User: The target is a phage tail assembly protein from Acidaminococcus: MAKKELDTVQNSAAEVEENVVVLHKPLADGTDKLVLDFERINGRTLISCEKQARKLDPAITVLALSQVYQALVAGAATNLKYDEVLNLSGKDFTALCLKAQGFLLQ

The starting antibody Fv, numbered sequentially along each chain: VH: EVQLVESGGGLVQPGGSLRLSCAASGFDIKYIYIHWVRQAPGKGLEWVARIEPEDGDTRYADSVKGRFTISADTSKNTAYLQMNSLRAEDTAVYYCAKSSVRQPSYGLSVWGQGTLVTVSS VL: DIQMTQSPSSLSASVGDRVTITCRASQDISEGSSKSLAWYQQKPGKAPKLLIYWASILQSGVPSRFSGSGSGTDFTLTISSLQPEDFATYYCQQDYSTPWTFGQGTKVEIK

The two are predicted to dock like this:
């Protein structure tokens, strides 16, 4: 039962990009999808992002739930600077932050 | 609408020179790499050069190094390929194409229609 | 320079067939997490069109019957059910290091 259902779900694995955000508004360079490459994120990157996040928002209590931290981590995973992540549409910004939150809370 | 349009192709004698233009519309070239890719008649694709217009960083294929110069004018939203000391093997359709500076592994997402350069006597 | 070798050089297939094209890089192009391989389709008299980047990400507007896979040196483009409009030449391309290089192309002909 569970194995059969699992096999059915994975039938489009090559087409499913769980760490991809389709942008509502393309970037200035015409990019309309962002791949969140969490495999490039190591502990050094996470600590660097934390230092920046606490400078920007000293009131952070739960780091993984901070949108500032999530945006910095998403920026590192997509090769975007913090300001570039902030300039996304609200829908796209939220989608990126949710992907980063999922990574951080796994 | 995002477009690249090449112009300036034509017939030229060996040893001659030609300048190609790649006019961009619908986006600002300072945010992208502009590439030139050529295709000899009946042959495959050959990457020729690229430029990052914002800082002028350039890269060239060995087959054209020293003879071709890629440049950009961000105020005209246009890139150029100056081709000098042309040889018969430079005969090809020349495409310009763009890629993301920020996302360098996202491929050549927009291509122009191509302009034909014929080098013969 | 990184050489890209496609196989086969040409093939004939019927509408509805599953088509597989392979691309081999002369060295590993998956350093780190980035998969620096793209696939292009070119129809006669037209410019190439990006199909797939990052080895497996489908470009917007490309039909879902196209898929890409692979890492390291071996990459594959698959057309799950060949359509008449898929008659074209296909190129792989590495953007790992300059000079960027393309495979020699694979011509797909419909029987």
């Amino acid at each position: 039962m569970a194995k059969k259902e699992l096999d059915t779900v994975q039938n489009s694995a090559a087409e499913v990009e769980e760490n991809v955000v389709v942008l509502h508004k393309p970037l200035a360079d015409g990019t309309d999808k962002l791949v969140l490459d969490f495999e490039r994120i190591n502990g050094r990157t996470l600590i660097s992002c934390e230092k920046q996040a606490r400078k920007l928002d000293p009131a952070i209590t739960v780091l993984a739930l901070s949108q500032v931290y999530q945006a910095l981590v998403a920026g590192a995973a997509t090769n975007l600077k913090y300001d570039e992540v902030l300039n996304l549409s609200g829908k796209d910004f939220t989608a990126l932050c949710l992907k980063a939150q999922g990574f951080l809370l796994q | 609408e995002v477009q690249l349009v090449e112009s300036g192709g034509g017939l030229v004698q060996p040893g001659g020179s030609l300048r190609l233009s790649c006019a961009a519309s619908g986006f600002d070239i300072k945010y992208i790499y502009i590439h030139w890719v050529r295709q000899a008649p009946g042959k495959g694709l050959e990457w020729v050069a690229r430029i990052e217009p914002e800082d002028g960083d350039t890269r060239y294929a060995d087959s054209v190094k020293g003879r071709f110069t890629i440049s950009a004018d961000t105020s005209k939203n246009t890139a150029y390929l100056q081709m000098n000391s042309l040889r018969a093997e430079d005969t090809a359709v020349y495409y310009c194409a763009k890629s993301s500076v920020r996302q360098p592994s996202y491929g050549l997402s927009v291509w122009g229609q191509g302009t034909l350069v014929t080098v013969s006597s | 320079d990184i050489q890209m070798t496609q196989s086969p050089s040409s093939l004939s297939a019927s509408v509805g067939d599953r088509v597989t094209i392979t691309c081999r890089a002369s060295q590993d192009i998956s350093e780190g997490s980035s998969k620096s391989l793209a696939w292009y389709q070119q129809k006669p008299g037209k410019a190439p069109k990006l199909l797939i980047y990052w080895a497996s990400i489908l470009q917007s507007g490309v039909p879902s019957r196209f898929s890409g896979s692979g890492s390291g040196t071996d990459f594959t483009l698959t057309i799950s059910s060949l359509q008449p409009e898929d008659f074209a030449t296909y190129y792989c391309q590495q953007d790992y290091s300059t000079p960027w290089t393309f495979g020699q192309g694979t011509k797909v002909e419909i029987k």

Model: All structures and binding outcomes here are computed predictions, not measurements.

User: VL Ser33, in CDR-L1, hydrogen-bonds to target Asp37 and rests against Glu39. With valine in its place, is predicted binding better, worse or the same?

Model: Far worse. Valine still touches Glu39 but has no hydroxyl for Asp37. This acidic patch probably prefers a polar partner. The starting design remains the incumbent.

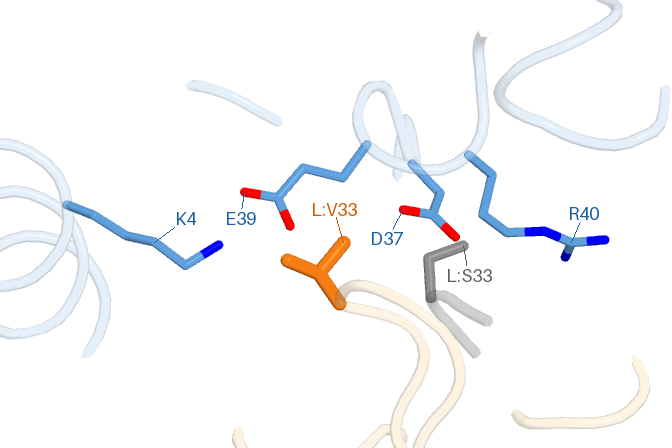
Valine in place of VL Ser33 near target Asp37 and Glu39, with the old side chain gray, the new orange and target residues blue. Here and below, any dashes link polar atoms that lie close in one sampled model; the text counts only contacts that most of the models share.

User: VL Tyr53, in the framework, grazes target Lys33. Would phenylalanine be expected to raise or lower binding?

Model: Raise it, most likely, so this becomes the incumbent. The ring lightly touches Lys33 and Val35. Shedding the hydroxyl may suit that partly nonpolar surface, though such faint contacts explain little.

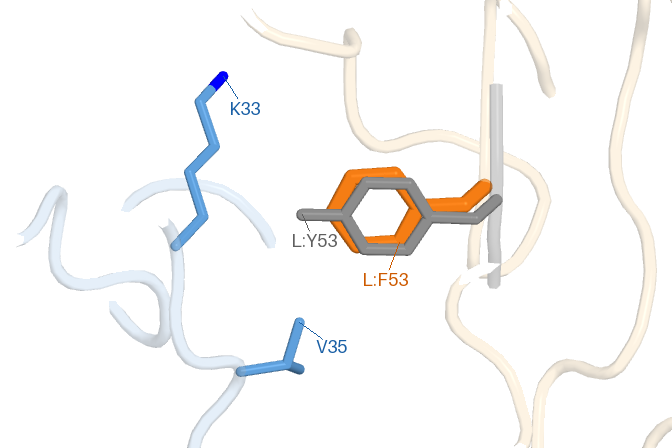
Phenylalanine in place of VL Tyr53, beside target Lys33 and Val35.

User: VH Arg102, in CDR-H3, hydrogen-bonds to target Asn79 and forms a salt bridge with Glu84. VL Lys35 brushes target Glu39, and VL Ser60 hydrogen-bonds to target Asp32. Would the modelled binder do better or worse with leucine, asparagine and histidine, respectively?

Model: Much worse, apparently, and no reliable pose emerges. Removing positive charges near acidic residues could hurt, but no single swap can be blamed.

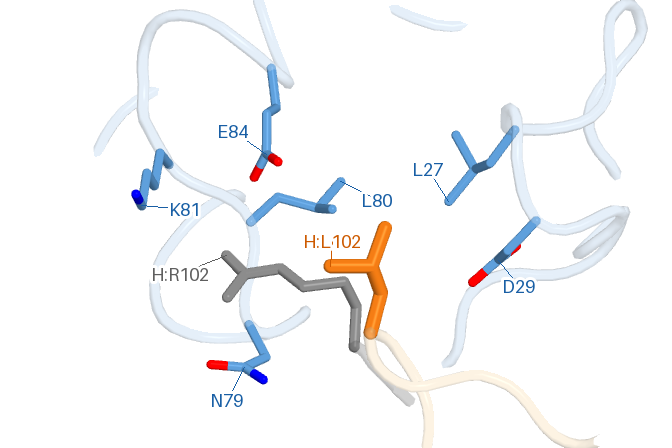
Leucine in place of VH Arg102, overlaid on the earlier pose near target Asn79, Lys81 and Glu84.

User: VH Ser105, in CDR-H3, has no lasting contact with the target. Tell me whether glycine there gains or loses predicted affinity.

Model: It loses a great deal. Glycine makes no lasting contact either, but VH Arg102 picks up target Leu27 and Asp29, while VH Tyr31 and Ser100 lose Asp29 and VH Gln103 loses target Leu34. Added flexibility may let the loop rearrange.

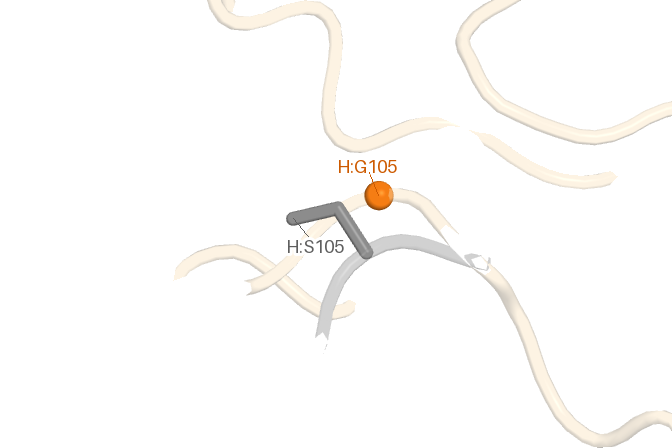
Glycine in place of VH Ser105, with no target residue close enough to draw.

User: Next door, VH Tyr106 lies against target Thr31 and Val35 and hydrogen-bonds to the Val35 backbone. What is the predicted consequence of proline?

Model: Decline. It is steep, with no dependable pose. Proline removes both ring and hydroxyl, and probably distorts the loop too.

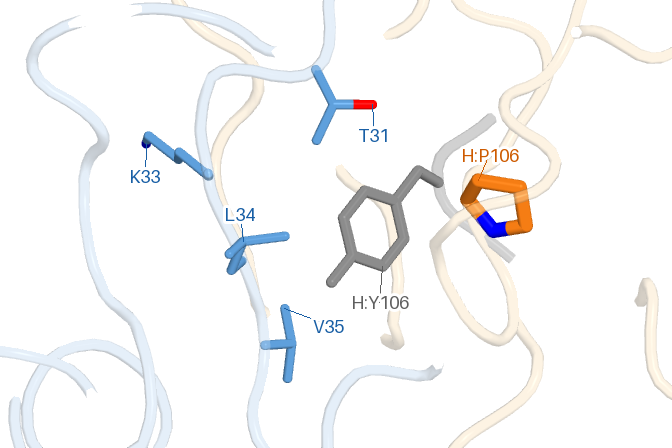
Proline in place of VH Tyr106, with target Thr31 and Val35.

User: Take glycine in place of VH Gln103, which touches target Leu34 and hydrogen-bonds to the Thr78 backbone. Add serines in place of VH Asp57 and VL Asp95, neither in steady contact. Is predicted binding better, worse or unchanged?

Model: Worse. None of the new residues holds the target, although VH Ser100 gains a hydrogen bond to target Thr31, and VH Arg102 meets target Leu27 and Leu80. Losing the glutamine's contacts is a plausible cause, but it is not isolated.

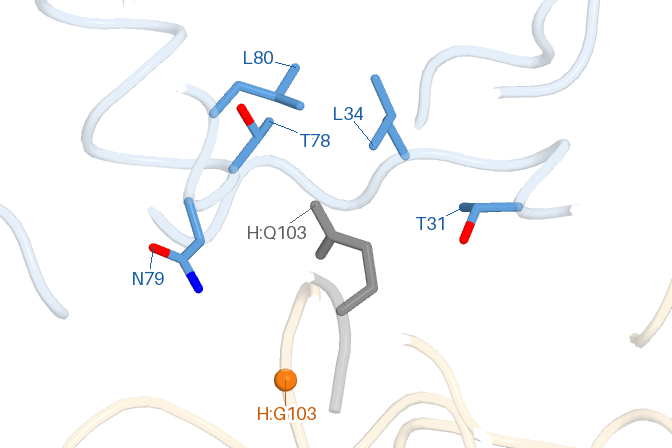
Glycine in place of VH Gln103, near target Leu34 and Thr78.

User: VH Ile32, in CDR-H1, sits against target Asp29. Should tyrosine raise or lower predicted binding?

Model: Lower it sharply, most likely. Tyrosine still touches Asp29, but VH Tyr31 loses target Ala28 and Asp29, and VH Gln103 loses target Leu34. The larger ring may displace its neighbors.

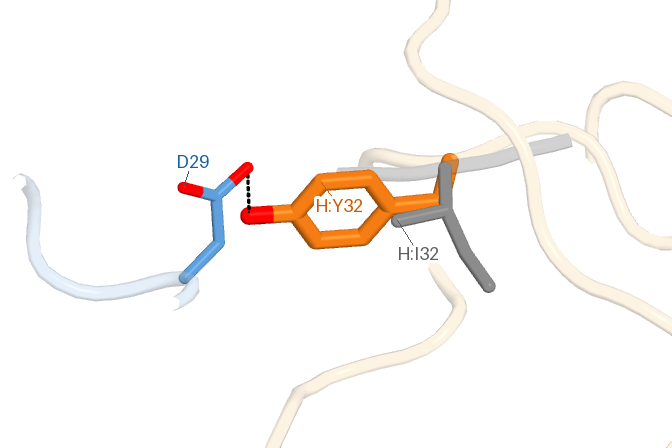
Tyrosine in place of VH Ile32 beside target Asp29, with the old binder overlaid on the new pose.

User: Consider valines in place of both VH Ile32 and VH Ser100, plus proline in place of VL Leu58. Ile32 touches target Asp29, Ser100 hydrogen-bonds to it, and the Leu58 backbone bonds to target Lys33. Better or worse in the model?

Model: Far worse, apparently, without a trustworthy pose. Valine lacks serine's hydroxyl and proline lacks a backbone NH, so either might break a hydrogen bond. Their effects cannot be separated.

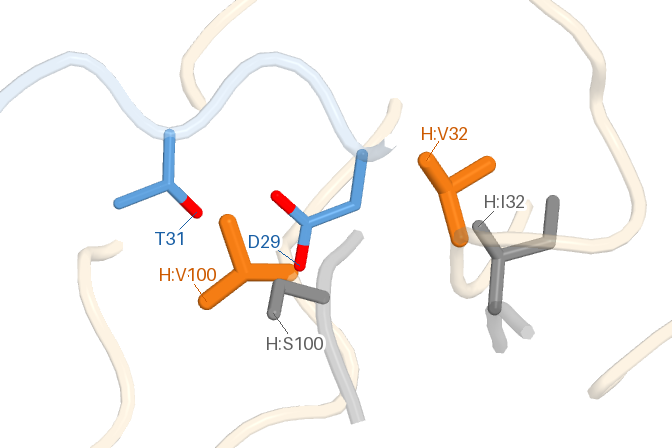
Valines in place of VH Ser100 and Ile32, near target Asp29 and Thr31.

User: VL Trp54, in CDR-L2, covers target Val35 and Asp37. Does phenylalanine gain or lose predicted affinity?

Model: It loses heavily. The smaller ring keeps Val35 but not Asp37, suggesting that tryptophan's breadth is needed to span them.

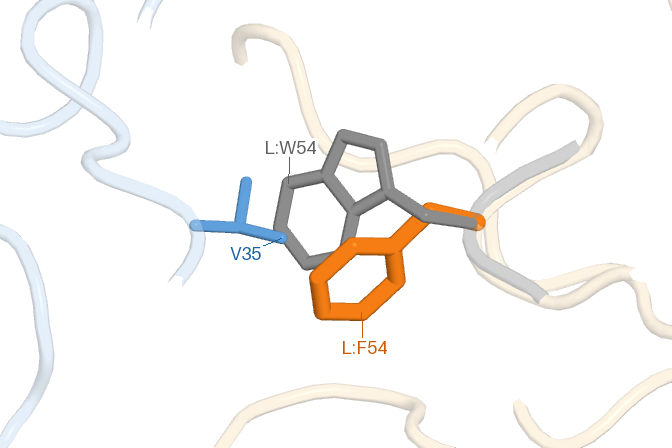
Phenylalanine in place of VL Trp54 beside target Val35, with the old binder overlaid on the new pose.

User: Back to VH Ile32 and its contact with target Asp29. What verdict describes the expected effect of lysine?

Model: Decline. The drop is large. Lysine touches Asp29 without forming a salt bridge, and VH Tyr31 and Gln103 lose the same contacts as with tyrosine. A compact side chain seems to matter more here than opposite charge.

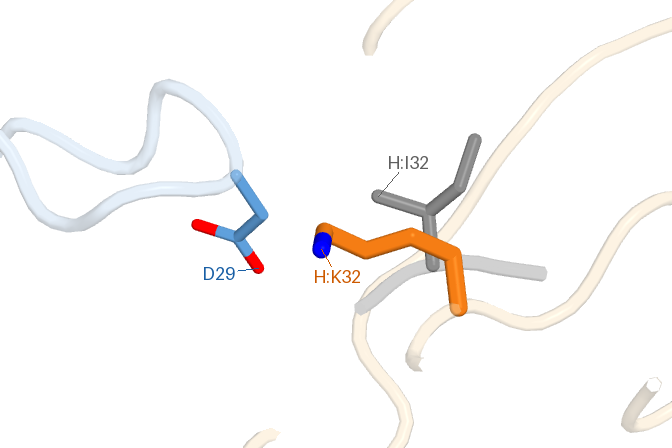
Lysine in place of VH Ile32, beside target Asp29.

User: VH Ile32 and Ser100 meet target Asp29, while VH Arg102 holds target Asn79 and Glu84. With asparagine, histidine and asparagine, respectively, is predicted binding better, worse or the same?

Model: Far worse, and the binder's placement becomes uncertain. Histidine may crowd Asp29, and asparagine cannot replace arginine's salt bridge, but neither explanation is tested alone.

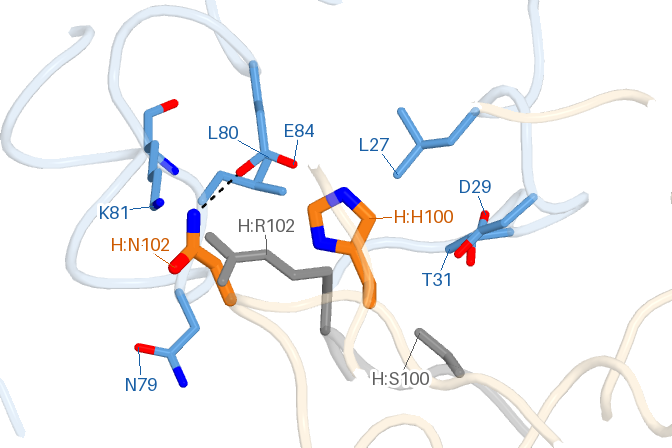
Asparagine in place of VH Arg102 and histidine in place of VH Ser100, near target Asp29, Asn79 and Glu84.

User: VL Ser34, in CDR-L1, just reaches target Asp37. Would arginine be expected to raise or lower binding?

Model: Raise it, most likely, and the swap is kept. Arginine itself only skims Asp37. VL Ser33 trades its Asp37 hydrogen bond for bonds to target Glu39, and VL Ile57 settles against target Val35. Positive charge may complement this acidic patch even without a salt bridge.

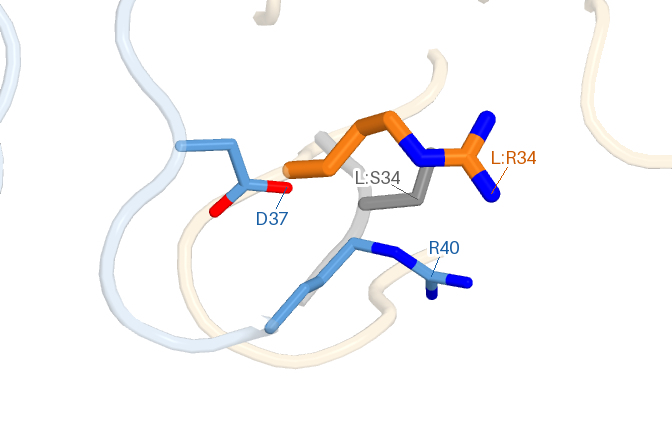
Arginine in place of VL Ser34 near target Asp37 and Arg40, with the old binder overlaid on the new pose.

User: VL Ser60, in CDR-L2, hydrogen-bonds to target Asp32. Is the binder predicted to do better or worse with lysine there?

Model: Worse, apparently. Lysine leans on Val22 and Asp32 but loses the hydrogen bond. VL Phe53 gains packing with target Val35, and VL Ile57 with target Lys33, yet these seem not to replace a well-placed hydroxyl.

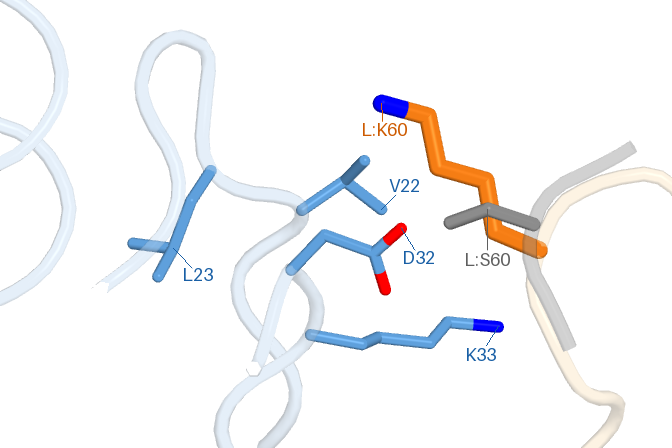
Lysine in place of VL Ser60, near target Val22 and Asp32.

User: Now take phenylalanine in place of VL Gly32, which grazes target Glu39; alanine in place of VL Ser36, which has no steady contact; and valine in place of VH Ile32, against target Asp29. Is predicted affinity gained or lost?

Model: Gained, and all these swaps join the incumbent. Phenylalanine lies against Glu39 and Arg40, valine keeps Asp29, and alanine stays clear. VL Ser33 returns to target Asp37, giving up its side-chain bond to Glu39, while VH Tyr106 adds a bond to the target Lys33 backbone. The ring may help by covering the nonpolar stems of charged side chains, but the gain belongs to the combination.

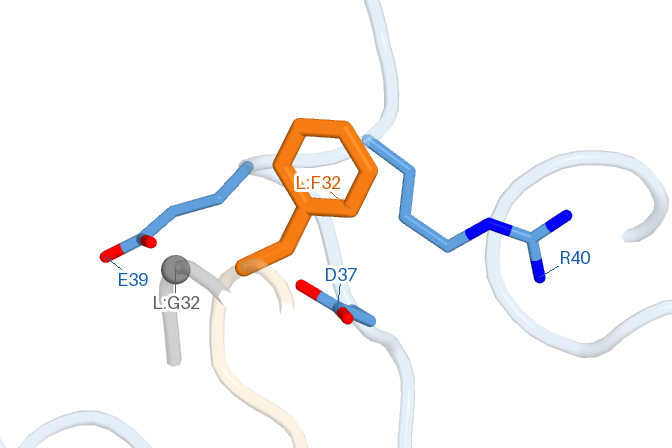
Phenylalanine in place of VL Gly32, beside target Glu39 and Arg40.

User: VH Tyr31 touches target Ala28 and Asp29, VH Arg102 holds target Asn79 and Glu84, and VL Ser33 hydrogen-bonds to target Asp37. What is predicted with aspartate, threonine and glycine, respectively?

Model: Decline. Aspartate keeps Ala28 but loses Asp29, perhaps through charge repulsion. Threonine loses the Glu84 salt bridge. It and glycine retain only hydrogen bonds from their own backbones, to Asn79 and Asp37 respectively. Any of these losses could contribute.

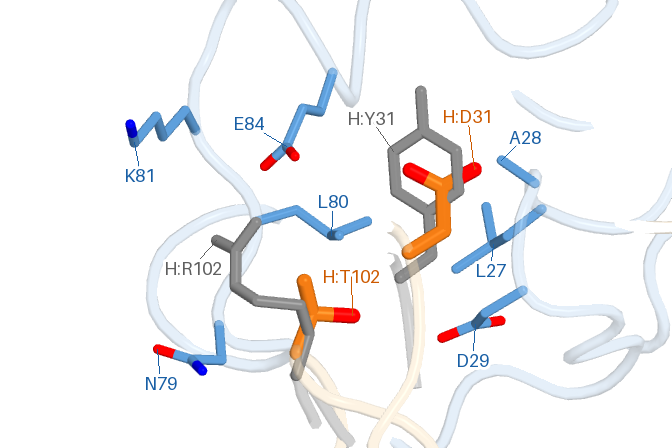
Threonine in place of VH Arg102 and aspartate in place of VH Tyr31, near target Ala28, Asp29, Asn79 and Glu84.

User: Which design is best overall?

Model: The incumbent with VH Val32 and VL Phe32, Arg34, Ala36 and Phe53. It has a confidently modelled interface and is predicted to bind far better than the start: VH: EVQLVESGGGLVQPGGSLRLSCAASGFDIKYVYIHWVRQAPGKGLEWVARIEPEDGDTRYADSVKGRFTISADTSKNTAYLQMNSLRAEDTAVYYCAKSSVRQPSYGLSVWGQGTLVTVSS VL: DIQMTQSPSSLSASVGDRVTITCRASQDISEFSRKALAWYQQKPGKAPKLLIFWASILQSGVPSRFSGSGSGTDFTLTISSLQPEDFATYYCQQDYSTPWTFGQGTKVEIK

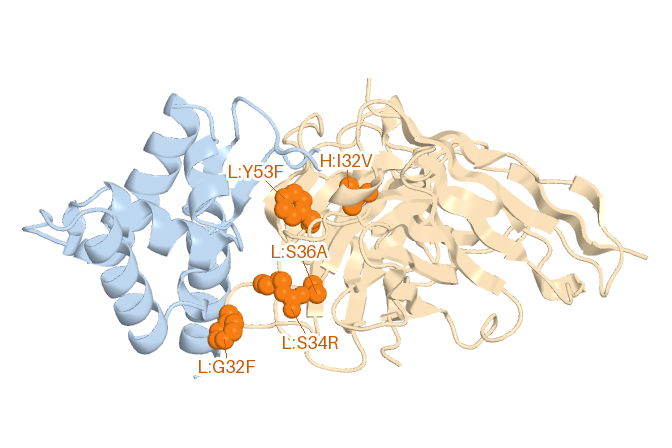
The final complex, with the target pale blue, the binder pale orange and side chains that differ from the start as orange spheres.

User: What does this target want from a binder?

Model: The predictions favor broad aromatics over target Val35, namely VH Tyr106 and VL Trp54, supported by VL Ile57 and the VL Leu58 backbone. They favor small hydroxyl side chains facing its aspartates: VL Ser33 at Asp37, VL Ser60 at Asp32 and, less certainly, VH Ser100 at Asp29. Around Asp29, VH Tyr31 and Lys98 add contacts, and VH position 32 suits compact isoleucine or valine.

Arginine at VL 34 and phenylalanine at VL 53 each help in the models. Evidence from combined swaps also supports VL Phe32 over target Glu39 and Arg40, VH Arg102 for target Glu84, and VH Gln103 for target Leu34 and Thr78.

The predictions argue against long or bulky residues at VH 32, glycine at VH 105, proline at VH 106, a smaller ring at VL 54, and assuming that lysine beside an aspartate will make a salt bridge.